# Fitting a nanobody to a STAS domain

The nanobody in this study covers a largely helical surface, where hydrophobic and polar side chains mix, on a STAS domain-containing protein from the Cyanobacteriota/Melainabacteria group. Nothing here is measured in the laboratory: structures and binding outcomes are all computed.

Target sequence: MNLCLTNLKKNISLLKPVKSGNRDINCLIAQIKLLISESLDKNIILDLTEINFLDCIKVSAIIGTYHFLDLNNKKIYIIVGNKEVKDSIKTLSFDNIEIIYSRNNIALESIA

Starting nanobody: QVQLVESGGGLVQAGGSLRLSCAASGYTSSIYIMGWFRQAPGKEREGVAAMNLDIGVTLYADSVKGRFTISRDKGKNTVYLQMDSLKPEDTATYYCAALARGYDGTSRIHWGQGTQVTVSS

A model of the two together, with the target as the first chain:
């Protein structure tokens, strides 16, 4: 699976992983970390709507823990398509991470 | 209030090992991430390792991956940093930190006082 950043507009990039094999979560996390660190944009949208429930939990927890270590200075928006996932990861919210439940992509244009 | 007390620092020769401990007290049920930071003289504080206590996932800075291991006690009040294959570049004051949720739903970082680790060549 190739994962890449898409520039949505000035200072905003999108990262949208698709379903991958059950045992490559560490590779996915490494790809996400690398792509976020390479971006010059201050706002990163991480769209997890095509990732299974358990992998969403793990990716979100690792990203929140990575932010705790202050390993980047970016605002991260995590989009989930399932309310149960949102409720499960609410404890990961910090000043620079926002979790969004969205049934479509309209919320992307409201992100400042 | 949350209080964090580090212990286990000291002087060690390159290639040696140390184990740091961080004991949390106070409103510890509100803590959901614990980790370690370090600061060498003249440098900015940097993240070393952390653990999300709710789901057990761990993260390490690249400079320590494979050499350092974060772990915790059963009961979730104490975390450890096992530091193996120590290098002179690891010399720093090491700080325990915890992220706790306040009564108003906001998260706050709590810091320990630090423990010195000195690695001689």
């Amino acid at each position: 699976m190739n994962l890449c950043l898409t520039n949505l507009k000035k200072n905003i990039s999108l990262l949208k992983p698709v379903k991958s094999g059950n045992r490559d979560i560490n590779c996915l996390i490494a790809q996400i970390k690398l792509l976020i660190s390479e971006s010059l944009d201050k706002n990163i949208i991480l769209d997890l709507t095509e990732i299974n429930f358990l992998d969403c939990i793990k990716v979100s927890a690792i990203i929140g823990t990575y932010h705790f270590l202050d390993l980047n200075n970016k605002k991260i928006y995590i989009i989930v398509g399932n309310k149960e996932v949102k409720d499960s990861i609410k404890t990961l919210s910090f000043d620079n991470i926002e979790i969004i439940y969205s049934r479509n992509n309209i919320a992307l244009e409201s992100i400042a | 209030q949350v209080q964090l007390v580090e212990s286990g620092g000291g002087l060690v020769q390159a290639g040696g090992s140390l184990r740091l401990s961080c004991a949390a007290s106070g409103y510890t049920s509100s803590i959901y991430i614990m980790g370690w930071f370090r600061q060498a003289p003249g440098k900015e504080r940097e993240g070393v390792a952390a653990m999300n206590l709710d789901i057990g996932v761990t993260l390490y800075a690249d400079s320590v991956k494979g050499r350092f291991t974060i772990s915790r006690d059963k009961g979730k009040n104490t975390v450890y940093l096992q530091m193996d294959s120590l290098k002179p570049e690891d010399t720093a004051t090491y700080y325990c930190a915890a992220l706790a949720r306040g009564y108003d739903g906001t998260s706050r970082i709590h810091w320990g006082q630090g423990t010195q680790v000195t690695v001689s060549s």

Numbering is sequential along each chain and follows no antibody scheme. All mutations are in the binder, and each candidate is built from and compared with the reference, the best design so far.

## 1. I33V/L59V/A97V

What does I33V/L59V/A97V do to the starting design?

Predicted binding is weaker. In the reference, binder I33 in CDR1 rests on target T65 and F68, binder L59 in CDR2 on target T65 and Y66, and binder A97 in CDR3 grazes target F68. Shortening the first two may sacrifice packing, but the candidate has no reliable pose to confirm this.

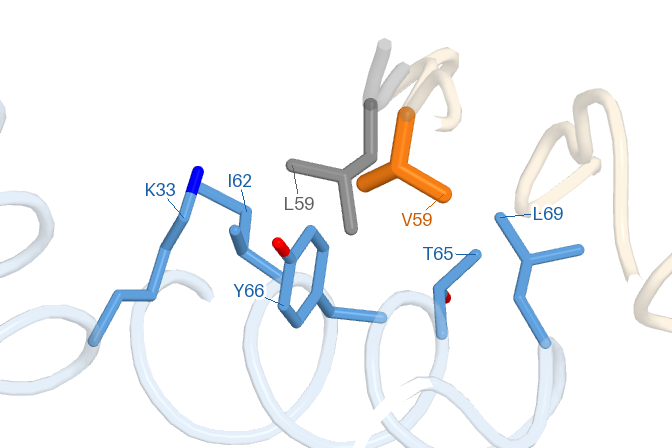
L59V near target T65 and Y66, with the old side chain gray, the new one orange and target residues blue. The close-ups each come from a single predicted structure, whose polar contacts are dashed; the description keeps to bonds found in a majority of the models.

## 2. Y32H/G35P/T58N

How does Y32H/G35P/T58N fare?

It weakens predicted binding, and its placement is uncertain. Binder Y32 in CDR1 originally packs against target T91 and hydrogen-bonds to its backbone, while binder G35 and T58 make little or no contact. Histidine may not reach as far, or proline may distort its strand.

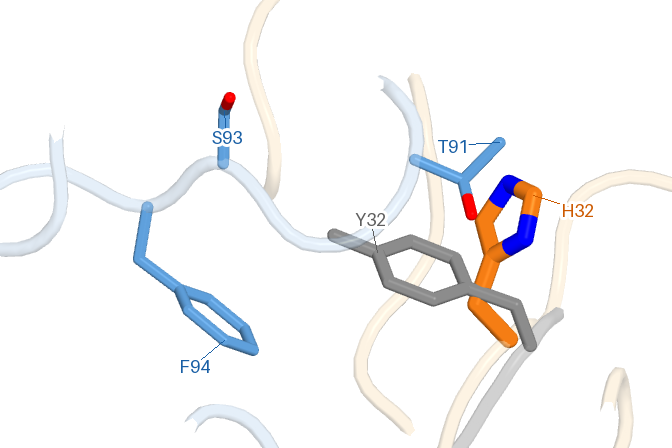
Y32H, overlaid on the reference pose, near target T91, S93 and F94.

## 3. N52F/S107G/I109R

What follows from N52F/S107G/I109R?

Predicted binding is stronger, and this becomes the reference. In CDR3, R109 packs against target F68 as isoleucine does, but adds a hydrogen bond to that residue's backbone and a salt bridge to target D95. Binder G107 turns a glancing contact with target S93 into a hydrogen bond between backbones. In CDR2, F52 settles on target A61 as binder I55 leaves it. Any of the three mutations could contribute.

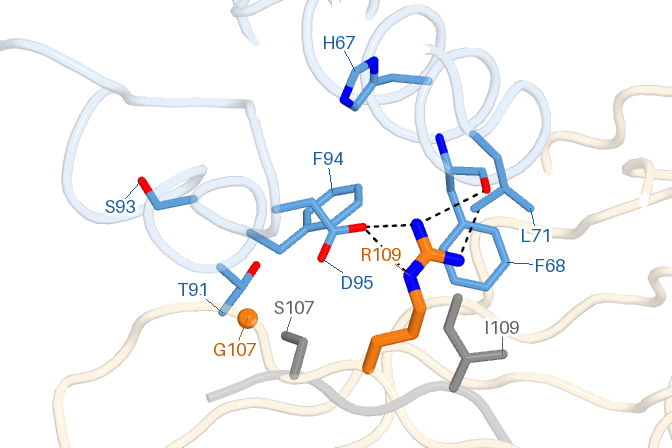
I109R and S107G near target F68, S93 and D95.

## 4. F52S/G107S/R109I

How does F52S/G107S/R109I compare?

Predicted binding is far weaker, with no dependable pose. The mutations remove the ring lying on target A61, the glycine bonded to target S93 and the arginine paired with target D95, and these losses plausibly add up.

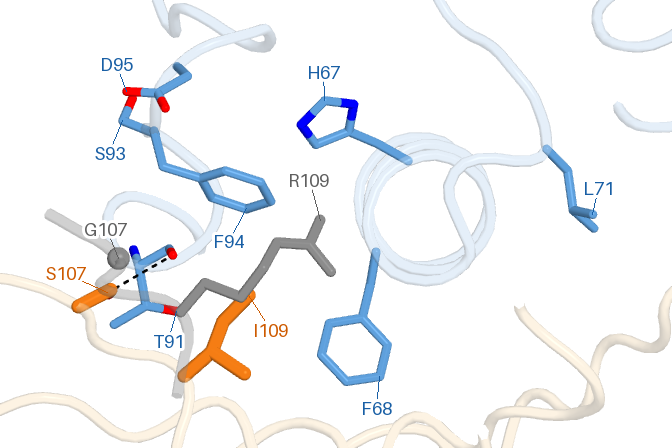
R109I and G107S near target F68, S93 and D95.

## 5. Y32F/A50N/L59K

What is the effect of Y32F/A50N/L59K?

The result is much weaker predicted binding. In the reference, CDR2 residue A50 meets target F68 and L69, and binder L59 meets target I62, T65 and Y66. An amide and a charge probably suit this mostly hydrophobic patch poorly, and Y32F removes a hydrogen-bonding hydroxyl. The new contacts cannot be assigned.

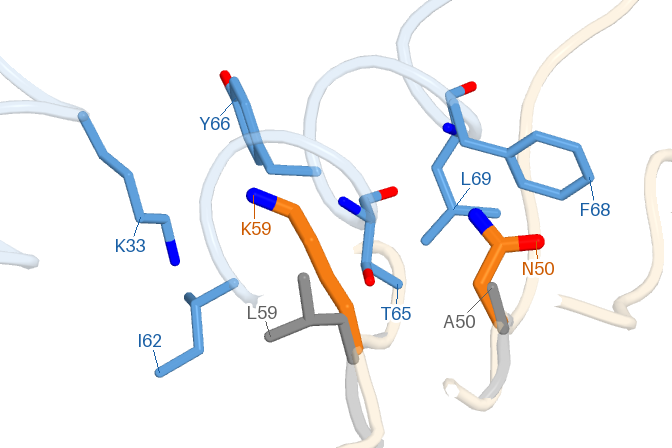
L59K and A50N, overlaid on the reference pose, near target I62, Y66, F68 and L69.

## 6. F52N/L59I/Y103P

Where does F52N/L59I/Y103P lead?

It gives stronger predicted binding, so all three mutations carry forward. Binder N52 trades packing on target A61 for a hydrogen bond to target T65. Binder I59, branched closer to its backbone than leucine, keeps target T65 and Y66 and exchanges I62 for L69. Position 103 makes no lasting contact either way, though proline might stiffen CDR3. Their separate effects are unknown.

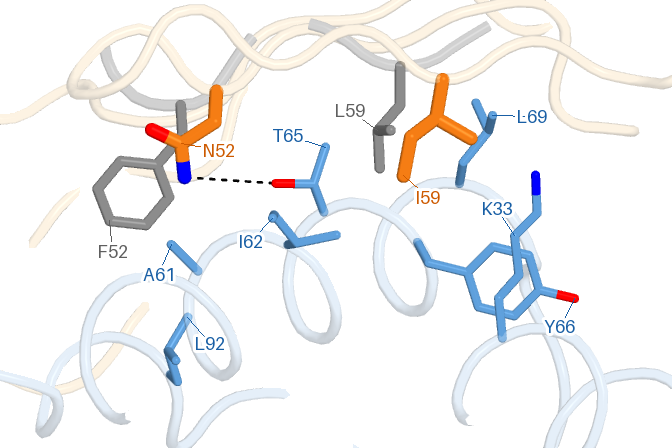
L59I and F52N near target A61, T65, Y66 and L69.

## 7. A98S

Does A98S alter the prediction?

Predicted binding is essentially unchanged, and the reference stands. Both alanine and serine at this CDR3 position only brush target F68, so the hydroxyl appears to add little.

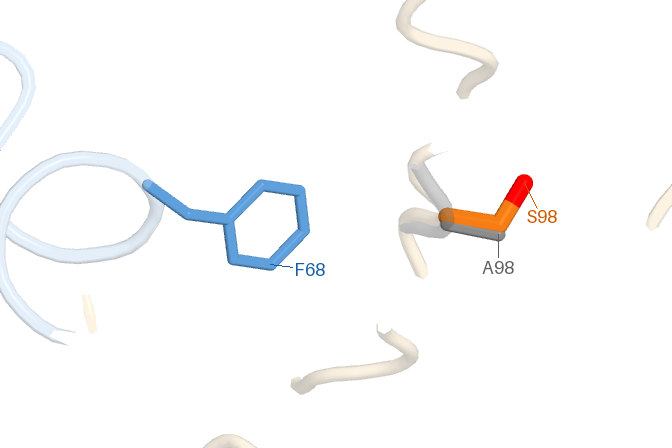
A98S near target F68.

## 8. R109D

What happens with R109D?

This single mutation makes predicted binding far weaker. No trustworthy pose emerges, but aspartate's short side chain cannot donate arginine's hydrogen bond to the target F68 backbone, and its negative charge would probably repel target D95.

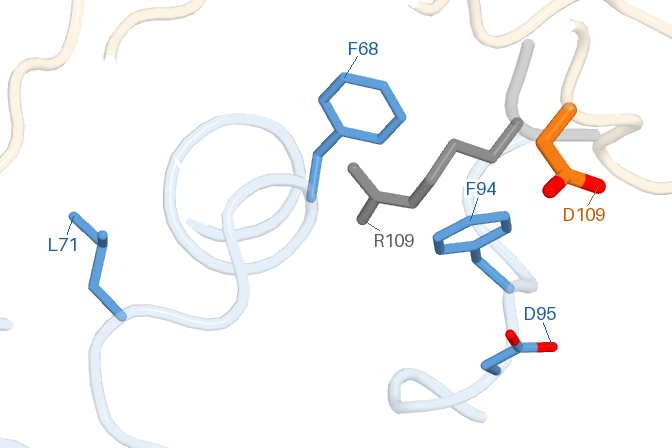
R109D near target F68 and D95.

## 9. A50I/I59T/R109F

How does the design respond to A50I/I59T/R109F?

Predicted binding is much weaker, and the binder cannot be placed reliably. A50I may crowd target F68 and L69, I59T offers less hydrophobic surface to target Y66 and L69, and R109F removes the charge facing target D95. This candidate cannot separate those explanations.

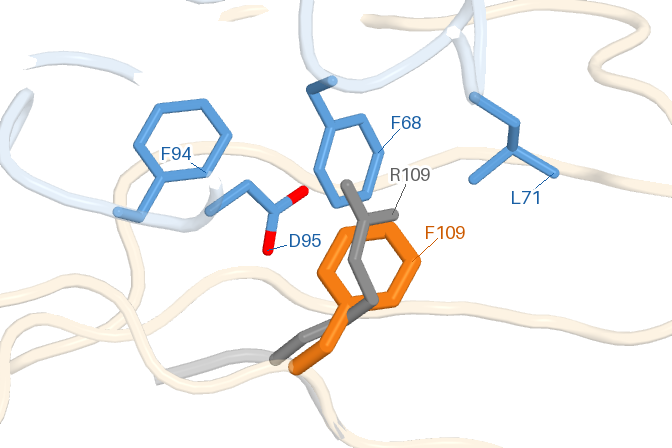
R109F, overlaid on the reference pose, near target F68, F94 and D95.

## 10. R109F

What does R109F do alone?

Predicted binding is again far weaker. The ring packs against target F68 and F94, but arginine's hydrogen bond and salt bridge disappear, as does binder A97's packing on target F68. Hydrophobic contact apparently cannot replace the polar interactions.

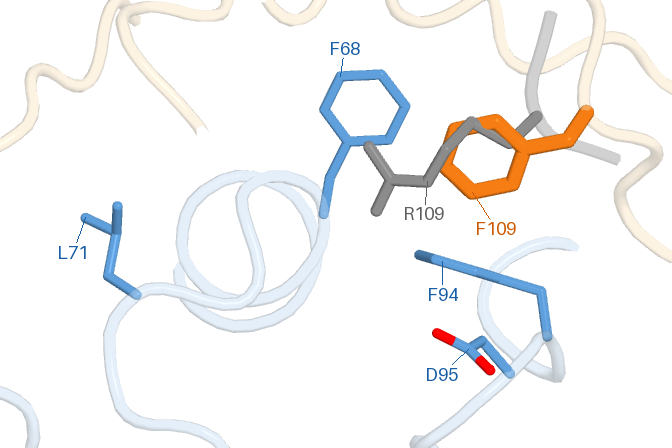
R109F near target F68, F94 and D95.

## 11. I33M

What difference does I33M make?

Predicted binding stays about level, so I33 remains. Methionine keeps the contacts with target T65 and F68 and reaches G64 too, but binder N52 loses its hydrogen bond to target T65. Gain and loss may cancel.

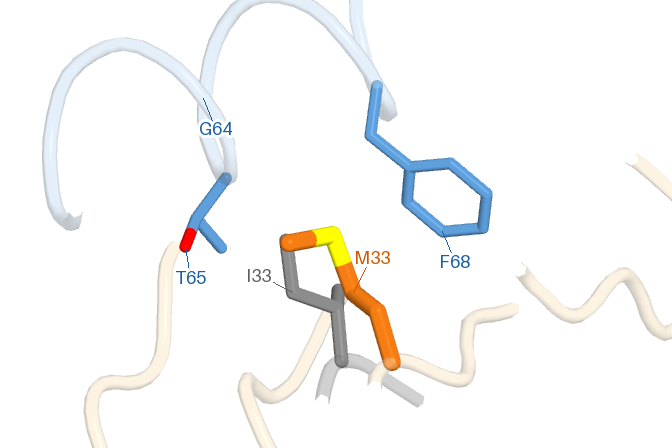
I33M near target G64, T65 and F68.

## 12. I59S/G105Y/T106S

What comes of I59S/G105Y/T106S?

Binding is predicted to be weaker. Binder S59 gains a hydrogen bond to the target Y66 backbone but loses target L69. In CDR3, position 106 gives up packing on target S93, and Y105 finds no stable partner. Binder I33 and N52 also lose their interactions with target T65, and binder D104 its hydrogen bond to target K90. One new bond seems insufficient compensation.

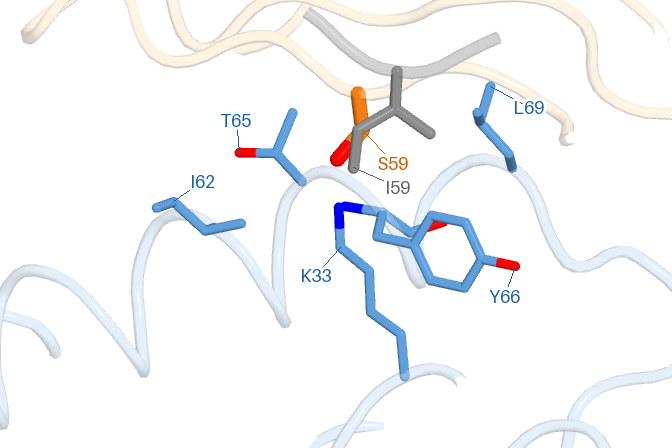
I59S near target T65, Y66 and L69.

## 13. A98D

How does A98D turn out?

Predicted binding is far weaker. Alanine scarcely meets target F68 and the candidate has no credible pose, so contacts do not explain the result. Since serine is tolerated, aspartate's charge or greater size may disturb the base of CDR3.

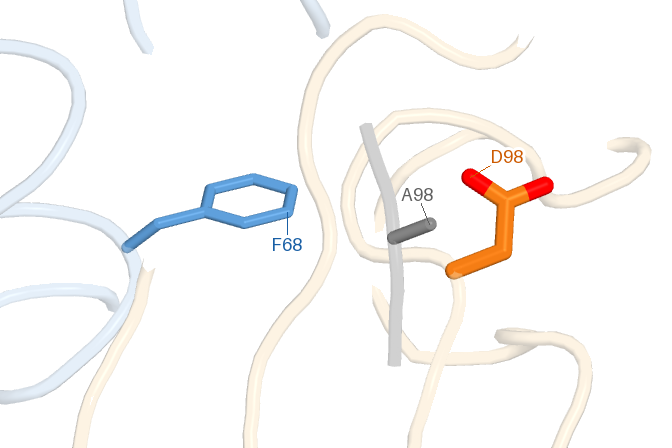
A98D near target F68.

## 14. I33W

What does I33W change?

Predicted binding is stronger, making this the reference. Tryptophan covers target G64, T65 and F68 as methionine does, and its ring NH adds a hydrogen bond to T65, which may explain the difference. Elsewhere, binder I55 gains target I57, binder V57 gains target A61, and binder R109 forms a salt bridge with target D70. Binder Y32 releases target T91, and framework F37 releases target L71.

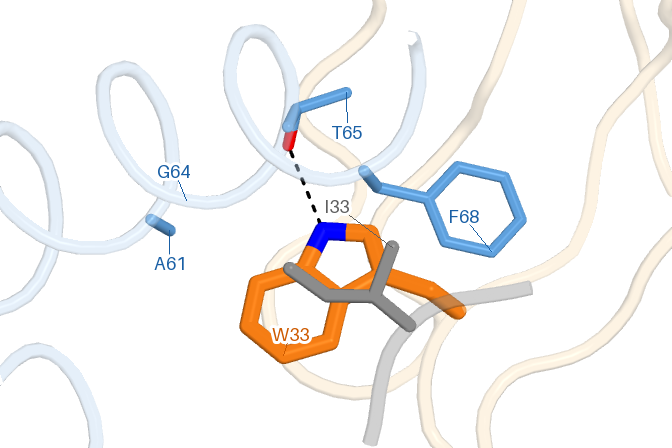
I33W near target G64, T65 and F68.

## 15. Y32L/N52F/G102R

How does Y32L/N52F/G102R perform?

Much weaker binding is predicted, with the pose unresolved. In the reference, binder Y32 and CDR3 residue G102 make no persistent contact, whereas binder N52 rests on target A61. Suspicion therefore falls on N52F, though indirect effects remain possible.

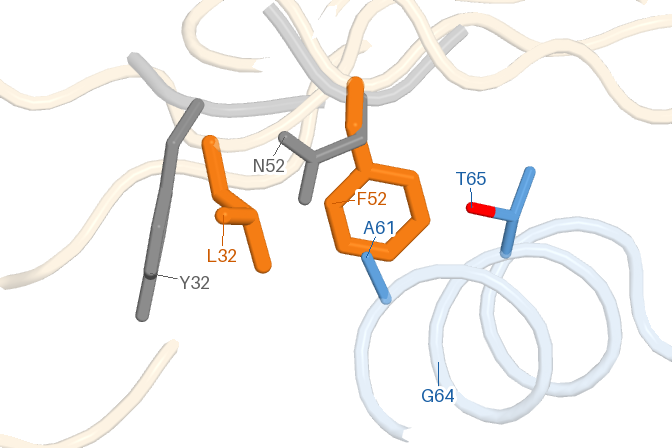
N52F and Y32L, overlaid on the reference pose, near target A61, G64 and T65.

## 16. N52F/G102R

What about N52F/G102R, leaving Y32 in place?

Predicted binding is still far weaker, again without a reliable pose, so the drop does not require Y32L. Binder F52 is accommodated alongside I33 in candidate 3; here it may compete for space with the bulkier W33. G102R is not ruled out.

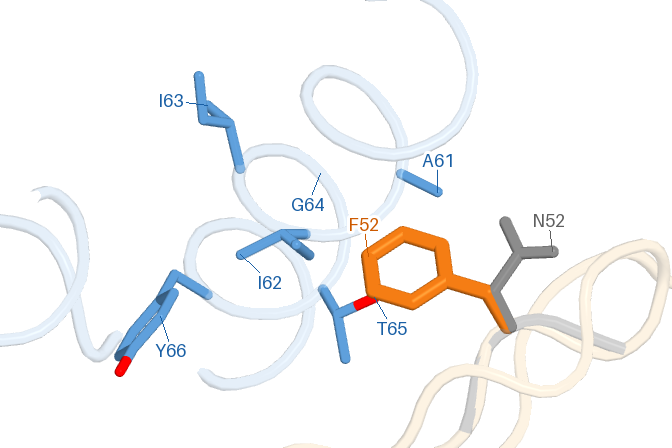
N52F, overlaid on the reference pose, near target A61, G64 and T65.

## 17. W33Q/G102R

What results from W33Q/G102R?

Predicted binding is stronger, and both mutations are kept. Binder Q33 gives up target G64 but retains the hydrogen bond to T65 and packing on T65 and F68. Binder I55 gains target K58, and binder A97 gains target F68. The slimmer glutamine may let these residues settle closer. Binder R102 has no regular target contact, like the glycine before it, but could contribute indirectly.

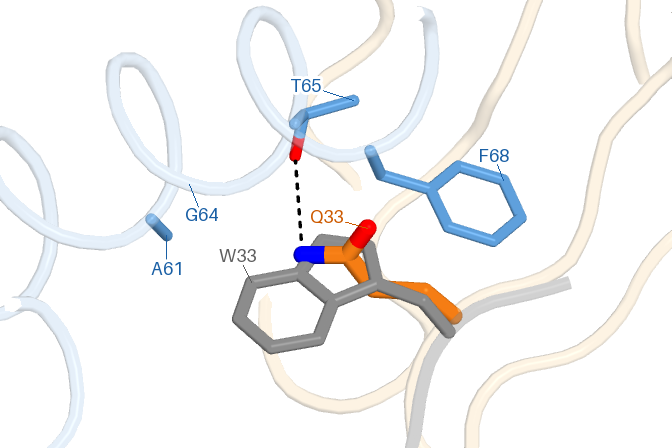
W33Q near target G64, T65 and F68.

## What this target wants

Candidate 17 is the best overall, with a confidently modelled interface and far stronger predicted binding than the start. It carries I33Q/L59I/G102R/Y103P/S107G/I109R.

Final nanobody: QVQLVESGGGLVQAGGSLRLSCAASGYTSSIYQMGWFRQAPGKEREGVAAMNLDIGVTIYADSVKGRFTISRDKGKNTVYLQMDSLKPEDTATYYCAALARRPDGTGRRHWGQGTQVTVSS

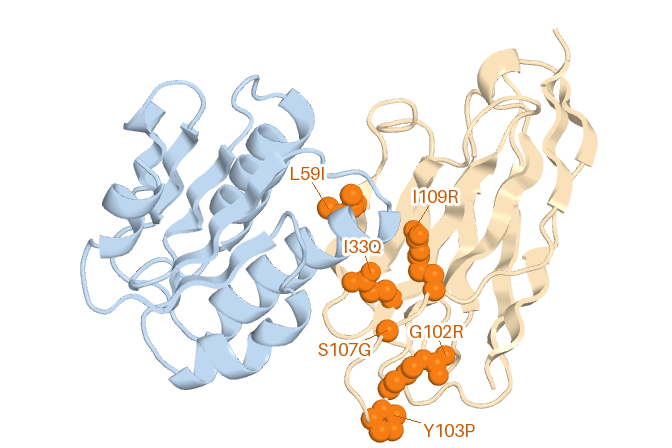
The final complex, with the target pale blue, the binder pale orange and side chains that differ from the start as orange spheres.

The predictions favor a hydrophobic center with well-placed polar contacts. Binder F37, A50, A97 and L99 surround target F68, while binder I55, V57 and I59 cover the helical surface from target I57 to L69. At binder position 109 they favor arginine, which combines packing, a backbone hydrogen bond and a salt bridge, to target D70 in the final model. At binder position 33 they favor a side chain that both packs and hydrogen-bonds to target T65, as glutamine and tryptophan do.

Single mutations argue against aspartate or phenylalanine at binder position 109 and aspartate at 98. More tentatively, because the mutations come in groups, the predictions favor glycine at 107, alanine at 50 and isoleucine or leucine at 59, and disfavor pairing F52 with W33.